# A minibinder against a bacterial polyketide cyclase

The binder covered a largely nonpolar surface of a bacterial polyketide cyclase, formed by a helical stretch, a short strand and nearby loops.

Target sequence: MKEYRFVDHWYIKAPIEVVYNHVADPRTYATWWPSYDSVRVLKDVPYPHVGGQVELIVKSPFGYRLRLEVETAEADPPTYLKTVSRGQLAGTGIWKFSQEGDTTHAEWTWIVRSDHPVLNRLEWIAKPIFALSHVLASGKGHRGLKQLLETSQEAVPAS

Starting binder, 64 residues: NNMTVEELLKLAKEWVRDLKKMGIDLPHADGFLDAIAVIAAKKMGYTKEEKDRIFEELKKEANA

The predicted pose of the binder on its target:
Amino acid sequence: MKEYRFVDHWYIKAPIEVVYNHVADPRTYATWWPSYDSVRVLKDVPYPHVGGQVELIVKSPFGYRLRLEVETAEADPPTYLKTVSRGQLAGTGIWKFSQEGDTTHAEWTWIVRSDHPVLNRLEWIAKPIFALSHVLASGKGHRGLKQLLETSQEAVPAS
Amino acid sequence: NNMTVEELLKLAKEWVRDLKKMGIDLPHADGFLDAIAVIAAKKMGYTKEEKDRIFEELKKEANA
């Protein structure tokens, strides 16, 4: 089994609770995270959603789509979230959040596992492909969530 | 350290077949197949003609 590990840092000028609640609710992803084509609820669980399950369709930058089933495995709002995915891409997502002044810092660790026996011989090809896919998806999510939440925070009603 | 085009193709075709069995729509994913060929050629020093051959053979495999 090969394991690929990625760590990303998002900085969003918004309260930690608001940032956490968007990341922790995959039903919101289609509105701010362009990498996700669709979200379908498989098992609906009240906040903080532990044991909840969704189906996500993820668009690859290389022209294919992946179907994932994602479970909320652990949650400690607003600072910690762990997800487990199955299907066409198996992995673990770990999110840690902290408030740094007016900015939420979100650290995303994404761990992808593969049992492809050929990957021991082709890791030097597979790893750059997976890394690029992840970097692009993370960048889109970071910018998308900033655009959603910072624009809302900056839009002060005239009254 | 060095891998011939034939050795690369054997392994990469196996990977393509396994991804197809998982349900990934590789016939519509030329960018993925091209990325394999480009990365391999850059790392192993294959010619442009060898890179193009790798891409076309993987595309045939994806459509098989």

The binder's first helix lay against target His116, Val118, Arg121 and Leu122. The following loop crossed target Tyr64, and the second helix met target Phe62, Trp124, Ile125 and Ile129. All structures and outcomes here were computed, with nothing measured in a laboratory. Each mutant was compared with its parent, the best design up to that point.

## L11G, L19Y and A40S

L11G, L19Y and A40S yielded a binder predicted to grip the target far less firmly than the parent. Binder Leu11 had rested on target Val118, Arg121 and Leu122, and Ala40 on Trp124, while Leu19 only grazed His116. The mutant could not be placed reliably. Glycine probably emptied a nonpolar contact and weakened the helix.

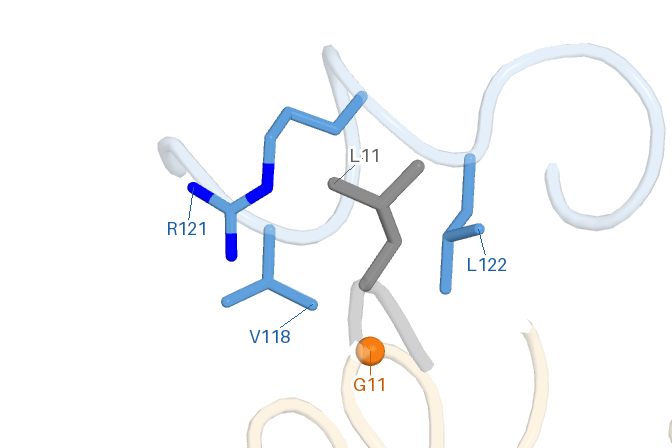
L11G is shown with the old side chain in gray, the new residue in orange, and target Val118, Arg121 and Leu122 in blue. In every panel, a dashed line is a polar contact in that particular model; the text follows the consensus of the predictions, so the two can differ.

## L8M, E14R and I24N

In the L8M, E14R, I24N mutant, predicted recognition was far poorer than in the parent. Binder Leu8 had touched target Trp124, Glu14 had met Val118, and Ile24 had covered Tyr64 and Leu66. No dependable complex emerged, though polar asparagine plausibly suited that last pair poorly.

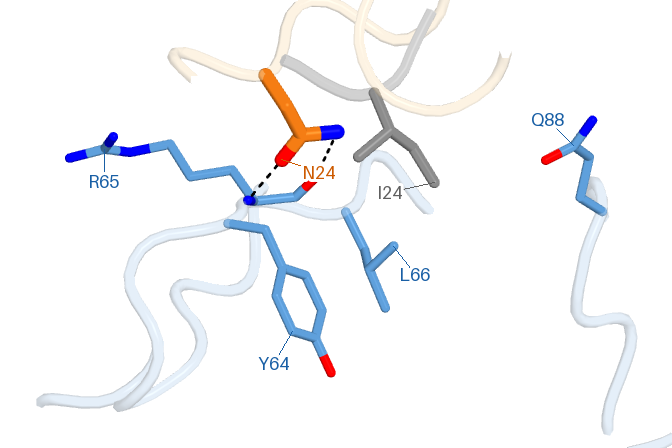
I24N appears beside target Tyr64, Leu66 and Gln88.

## W15Y, D25A and F32N

With W15Y, D25A and F32N present, the modelled hold loosened sharply. Binder Trp15 had spanned target His116, Leu119 and Ala126, Phe32 had joined Phe62, Tyr64 and Ile129, and Asp25 had brushed Tyr64. The new arrangement was uncertain, but shrinking two aromatic residues probably sacrificed buried surface.

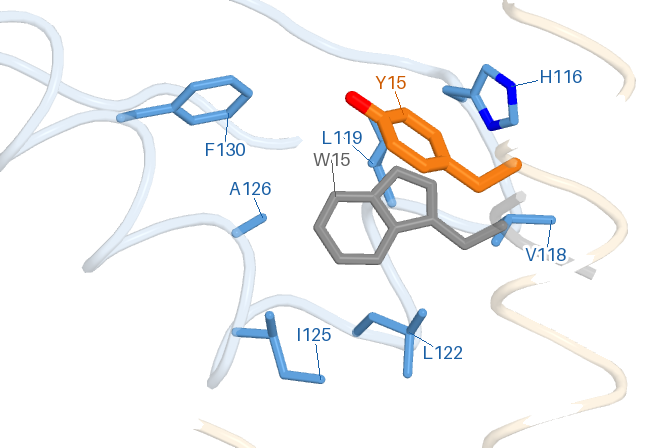
W15Y is drawn with target residues including His116, Leu119 and Ala126.

## L11Q and I24R

L11Q and I24R gave a much weaker predicted grip, with no trustworthy placement. Both replacements put polar groups where the binder's branched hydrocarbons had met target Val118 and Leu122, or Tyr64 and Leu66. Stripping water from such groups is costly, which may explain the loss.

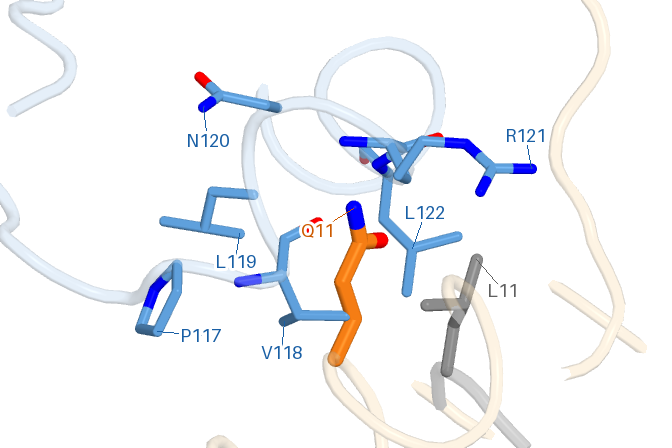
L11Q is overlaid on the parent's pose near target Val118, Arg121 and Leu122.

## W15F and I24K

In the W15F, I24K mutant, computed recognition fell far below the parent's, and the binding geometry was unresolved. Phenylalanine may have filled less of the space by target Leu119 and Ala126, while lysine would have brought a charge toward Tyr64 and Leu66.

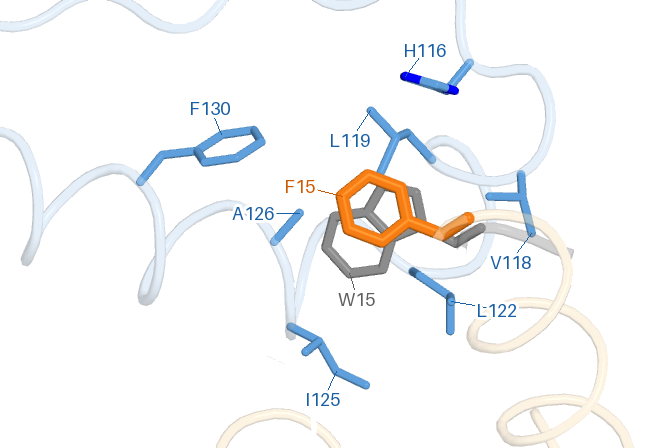
W15F is superimposed on the parent's pose beside target His116, Leu119 and Ala126.

## L11E and F32N

With L11E and F32N, the predicted hold loosened. Binder Glu11 kept target Arg121 and Leu122 but lost Val118, and both it and binder Glu14 formed salt bridges to Arg121. Binder Asn32 kept target Phe62 and Tyr64 but lost Ile129, and binder Ala35 left Phe62. The new charge pairs apparently did not repay the lost nonpolar packing.

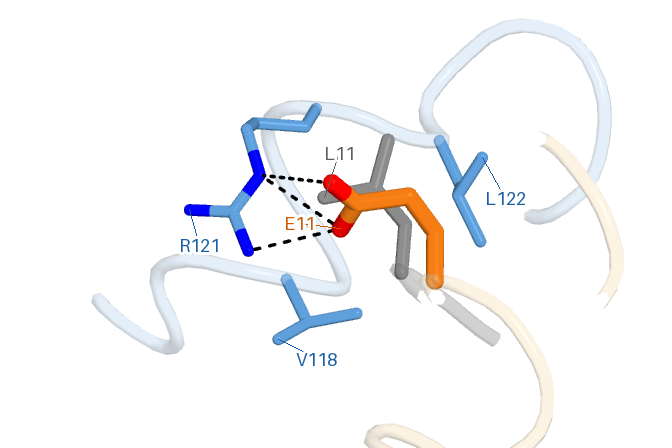
L11E is shown against target Val118, Arg121 and Leu122.

## M3Q and G31P

M3Q and G31P produced a binder expected to grip far less firmly. Binder Met3 had only skimmed target Arg121 and Trp124, as Gly31 had Phe62, so lost contacts explained little. No reliable complex was obtained, but proline, which lacks a backbone amide hydrogen, may have disturbed the second helix's approach to the target.

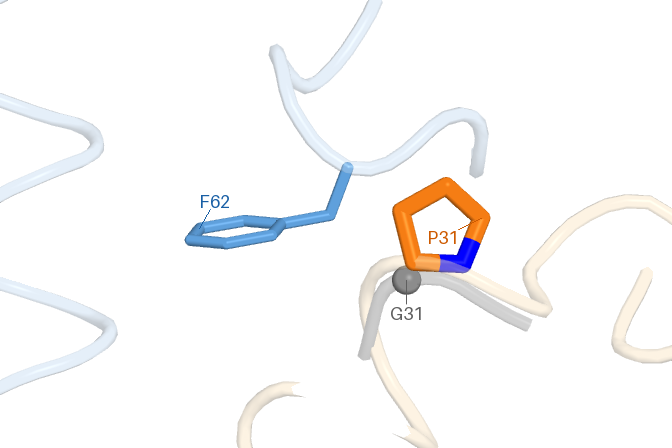
G31P appears next to target Phe62.

## L8A, D18F and A29I

In the L8A, D18F, A29I mutant, predicted recognition was much poorer. Binder Leu8, Asp18 and Ala29 had contacted target Trp124, His116 and Tyr64, respectively. The mutant's position was uncertain, so a gap at the first site and crowding at the others remained conjectures.

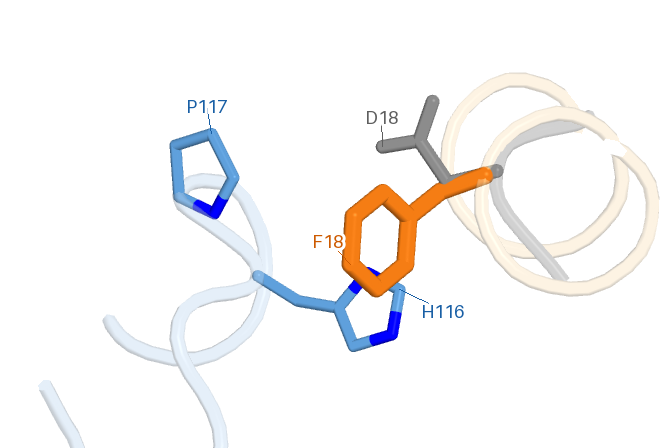
D18F is laid onto the parent's pose beside target His116 and Pro117.

## L11R and I36L

With L11R and I36L, the computed hold weakened, and no convincing arrangement was found. Arginine at binder position 11 might have been repelled by target Arg121. Leucine kept position 36 nonpolar but altered the shape that had fitted target Ile125.

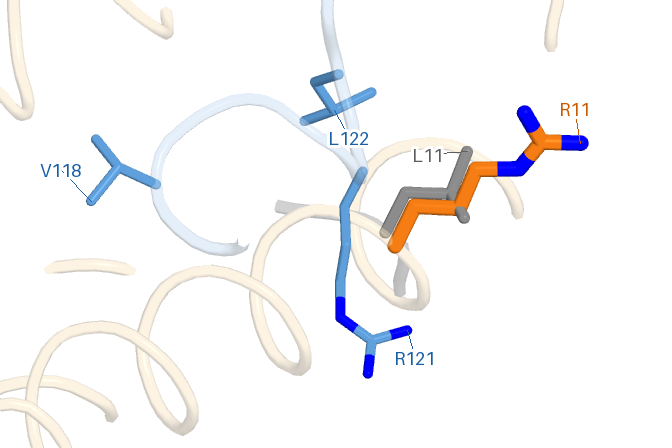
L11R is drawn with target Val118, Arg121 and Leu122.

## M3F, L8I and G31F

M3F, L8I and G31F yielded a far weaker predicted grip and no dependable placement. The first two replacements reshaped the binder near target Trp124. The third put a large ring where glycine had sat close to target Phe62, possibly obstructing the approach.

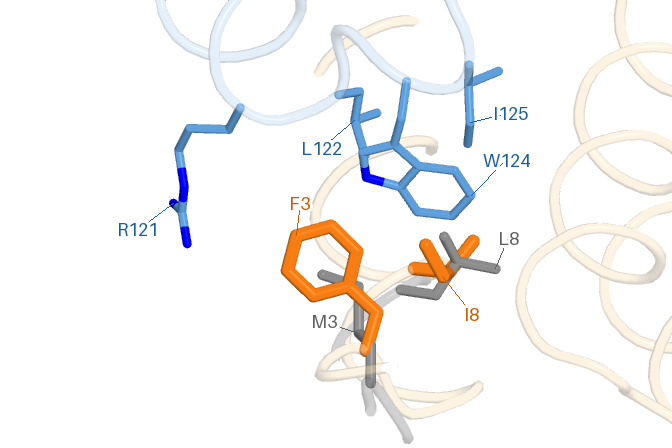
L8I and M3F appear with target Arg121, Leu122, Trp124 and Ile125.

## I24V, M44Q and Y46F

In the I24V, M44Q, Y46F mutant, predicted recognition was greatly improved. Binder Val24 leaned on target Gln88, whereas isoleucine had met Tyr64 and Leu66. Binder Gln44 retained the contact with target Trp124, and position 46 made no lasting contact before or after. Elsewhere, binder Met3 gained target Trp124 and Leu11 lost Val118.

A smaller, still nonpolar residue may have seated the loop better, but no replacement was tested alone. All three were carried into the new parent.

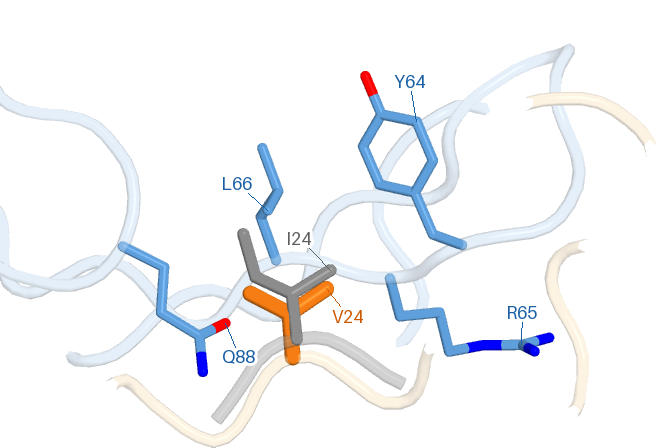
I24V is shown beside target Tyr64, Leu66 and Gln88.

## A29L and K43M

With A29L and K43M added, the modelled hold loosened greatly. Binder positions 29 and 43 still touched target Tyr64 and Trp124, respectively. Binder Trp15 even gained target Leu122, and binder His28 formed a backbone hydrogen bond with Tyr64. These contacts did not explain the decline.

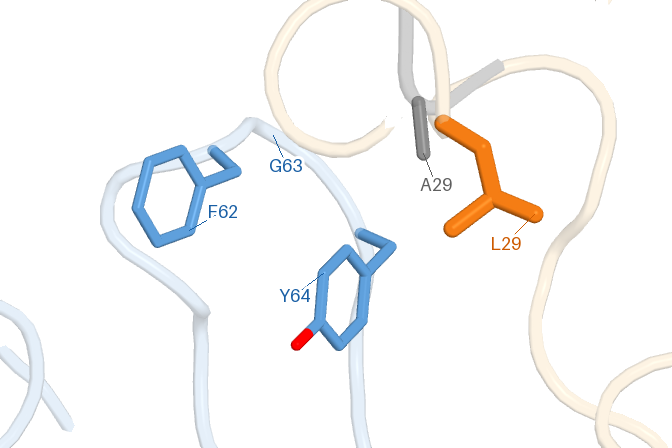
A29L is drawn against target Phe62, Gly63 and Tyr64.

## E14Q and L33P

E14Q and L33P yielded a binder predicted to grip more firmly than the parent. Binder Gln14 gave up glutamate's contact with target Val118, and neither residue at position 33 touched the target consistently. Binder Leu26 gained target Tyr64, while Met3 and Leu8 left Trp124. Proline early in the second helix may have adjusted the preceding loop, although its effect was not isolated. Both replacements were carried forward.

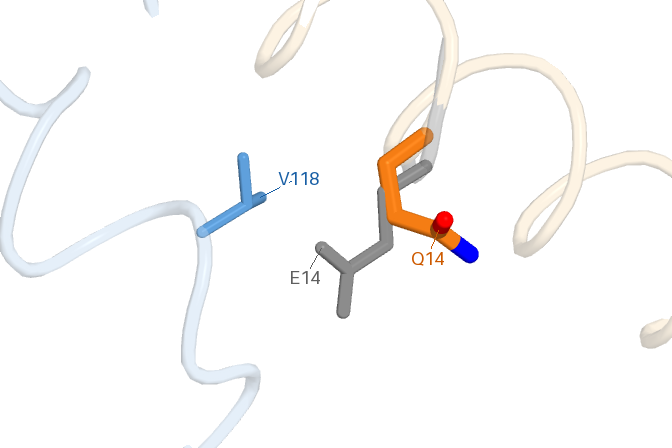
E14Q appears alongside target Val118.

## E7K, A12S and A35D

In the E7K, A12S, A35D mutant, computed recognition was far poorer than in the new parent. Binder Glu7 had formed a salt bridge with target Arg121, Ala12 had grazed Leu122, and Ala35 had nestled against Phe62 and Ile129. No reliable structure resulted, but reversing one charge and burying another were both plausible penalties.

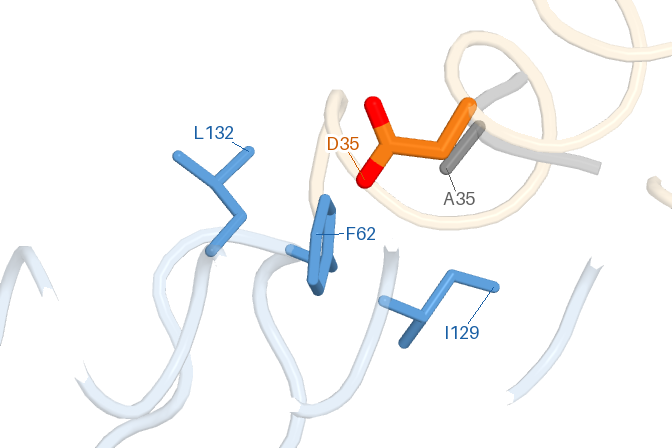
A35D is overlaid on the parent's pose near target Phe62, Ile129 and Leu132.

## E7F, G31A and Q44A

With E7F, G31A and Q44A, the predicted hold slackened sharply. Binder Phe7 lay against target Arg121 without the salt bridge, and Ala31 touched Phe62 without glycine's backbone hydrogen bond. Binder Ala44 still met target Trp124, Gln14 gained Val118, and Trp15 shifted from Val118 to Leu122. Trading two polar interactions for simple packing may have caused the loss.

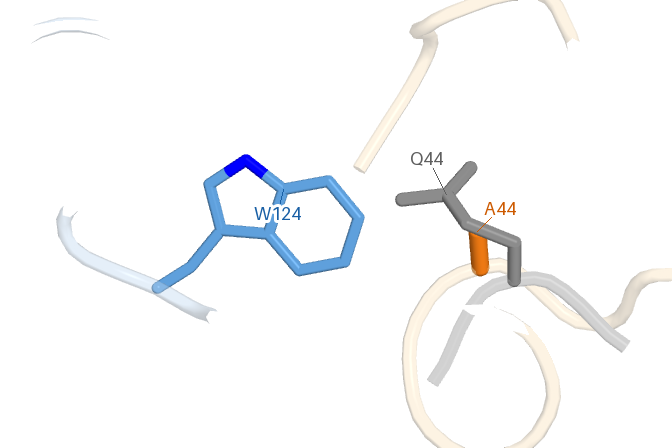
Q44A is shown next to target Trp124.

## L11Q and A40E

L11Q and A40E gave a binder expected to grip much less firmly, with its placement uncertain. Binder Leu11 had covered target Val118, Arg121 and Leu122, and Ala40 had sat against Trp124. Both sites probably accommodated polar groups poorly, consistent with the earlier mutants there.

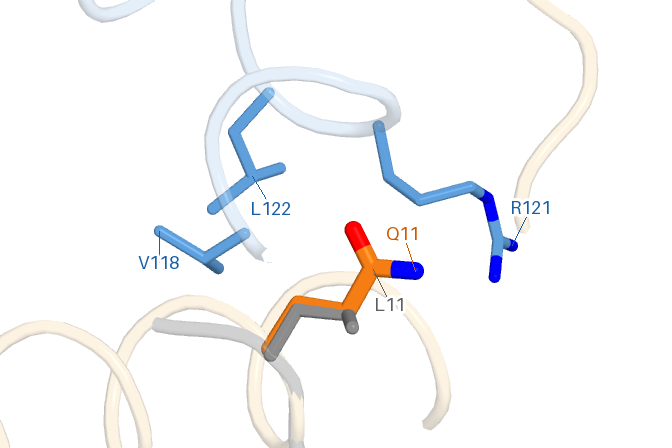
L11Q is superimposed on the parent's pose with target Val118, Arg121 and Leu122.

## The best design and what the target wants

The best design carried E14Q, I24V, L33P, M44Q and Y46F, and its predicted binding was far better than at the start.

Final sequence: NNMTVEELLKLAKQWVRDLKKMGVDLPHADGFPDAIAVIAAKKQGFTKEEKDRIFEELKKEANA

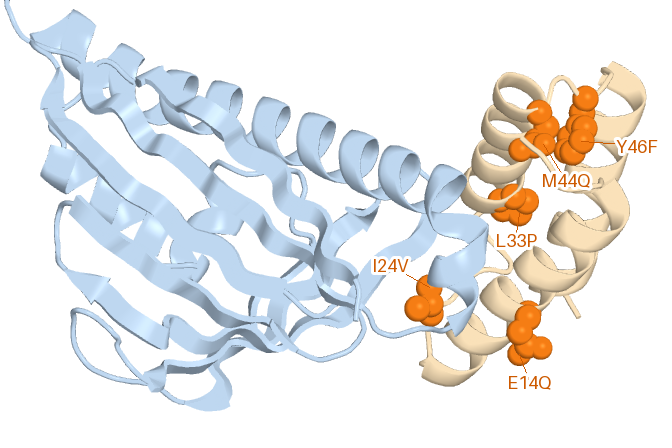
The final complex shows the target in pale blue and the binder in pale orange, with side chains that differ from the start as orange spheres.

Because replacements always came in groups, preferences at single positions remained inferences. On the binder's first helix, the predictions favored nonpolar Leu11 and bulky Trp15 over target Val118, Leu119 and Leu122. These were flanked by binder Glu7, paired with target Arg121, and binder Asp18, hydrogen bonded to target His116.

Around the loop, they favored nonpolar binder Val24 and Leu26 and small Ala29 against target Tyr64, with backbone hydrogen bonds from binder Met22 and Gly23 to target Gln88. On the second helix, they favored binder Gly31 bonded to the backbone of target Phe62, aromatic Phe32 against Tyr64 and Ile129, and binder Ala35, Ile36 and Ile39 over target Ile125 and Ile129. Target Trp124 was met by the binder's small Ala40 and longer Lys43 and Gln44.

The predictions disfavored designs with polar or charged residues at binder positions 11, 24, 32, 35 or 40, smaller rings at 15, added bulk at 29 or 31, or no negative charge at 7.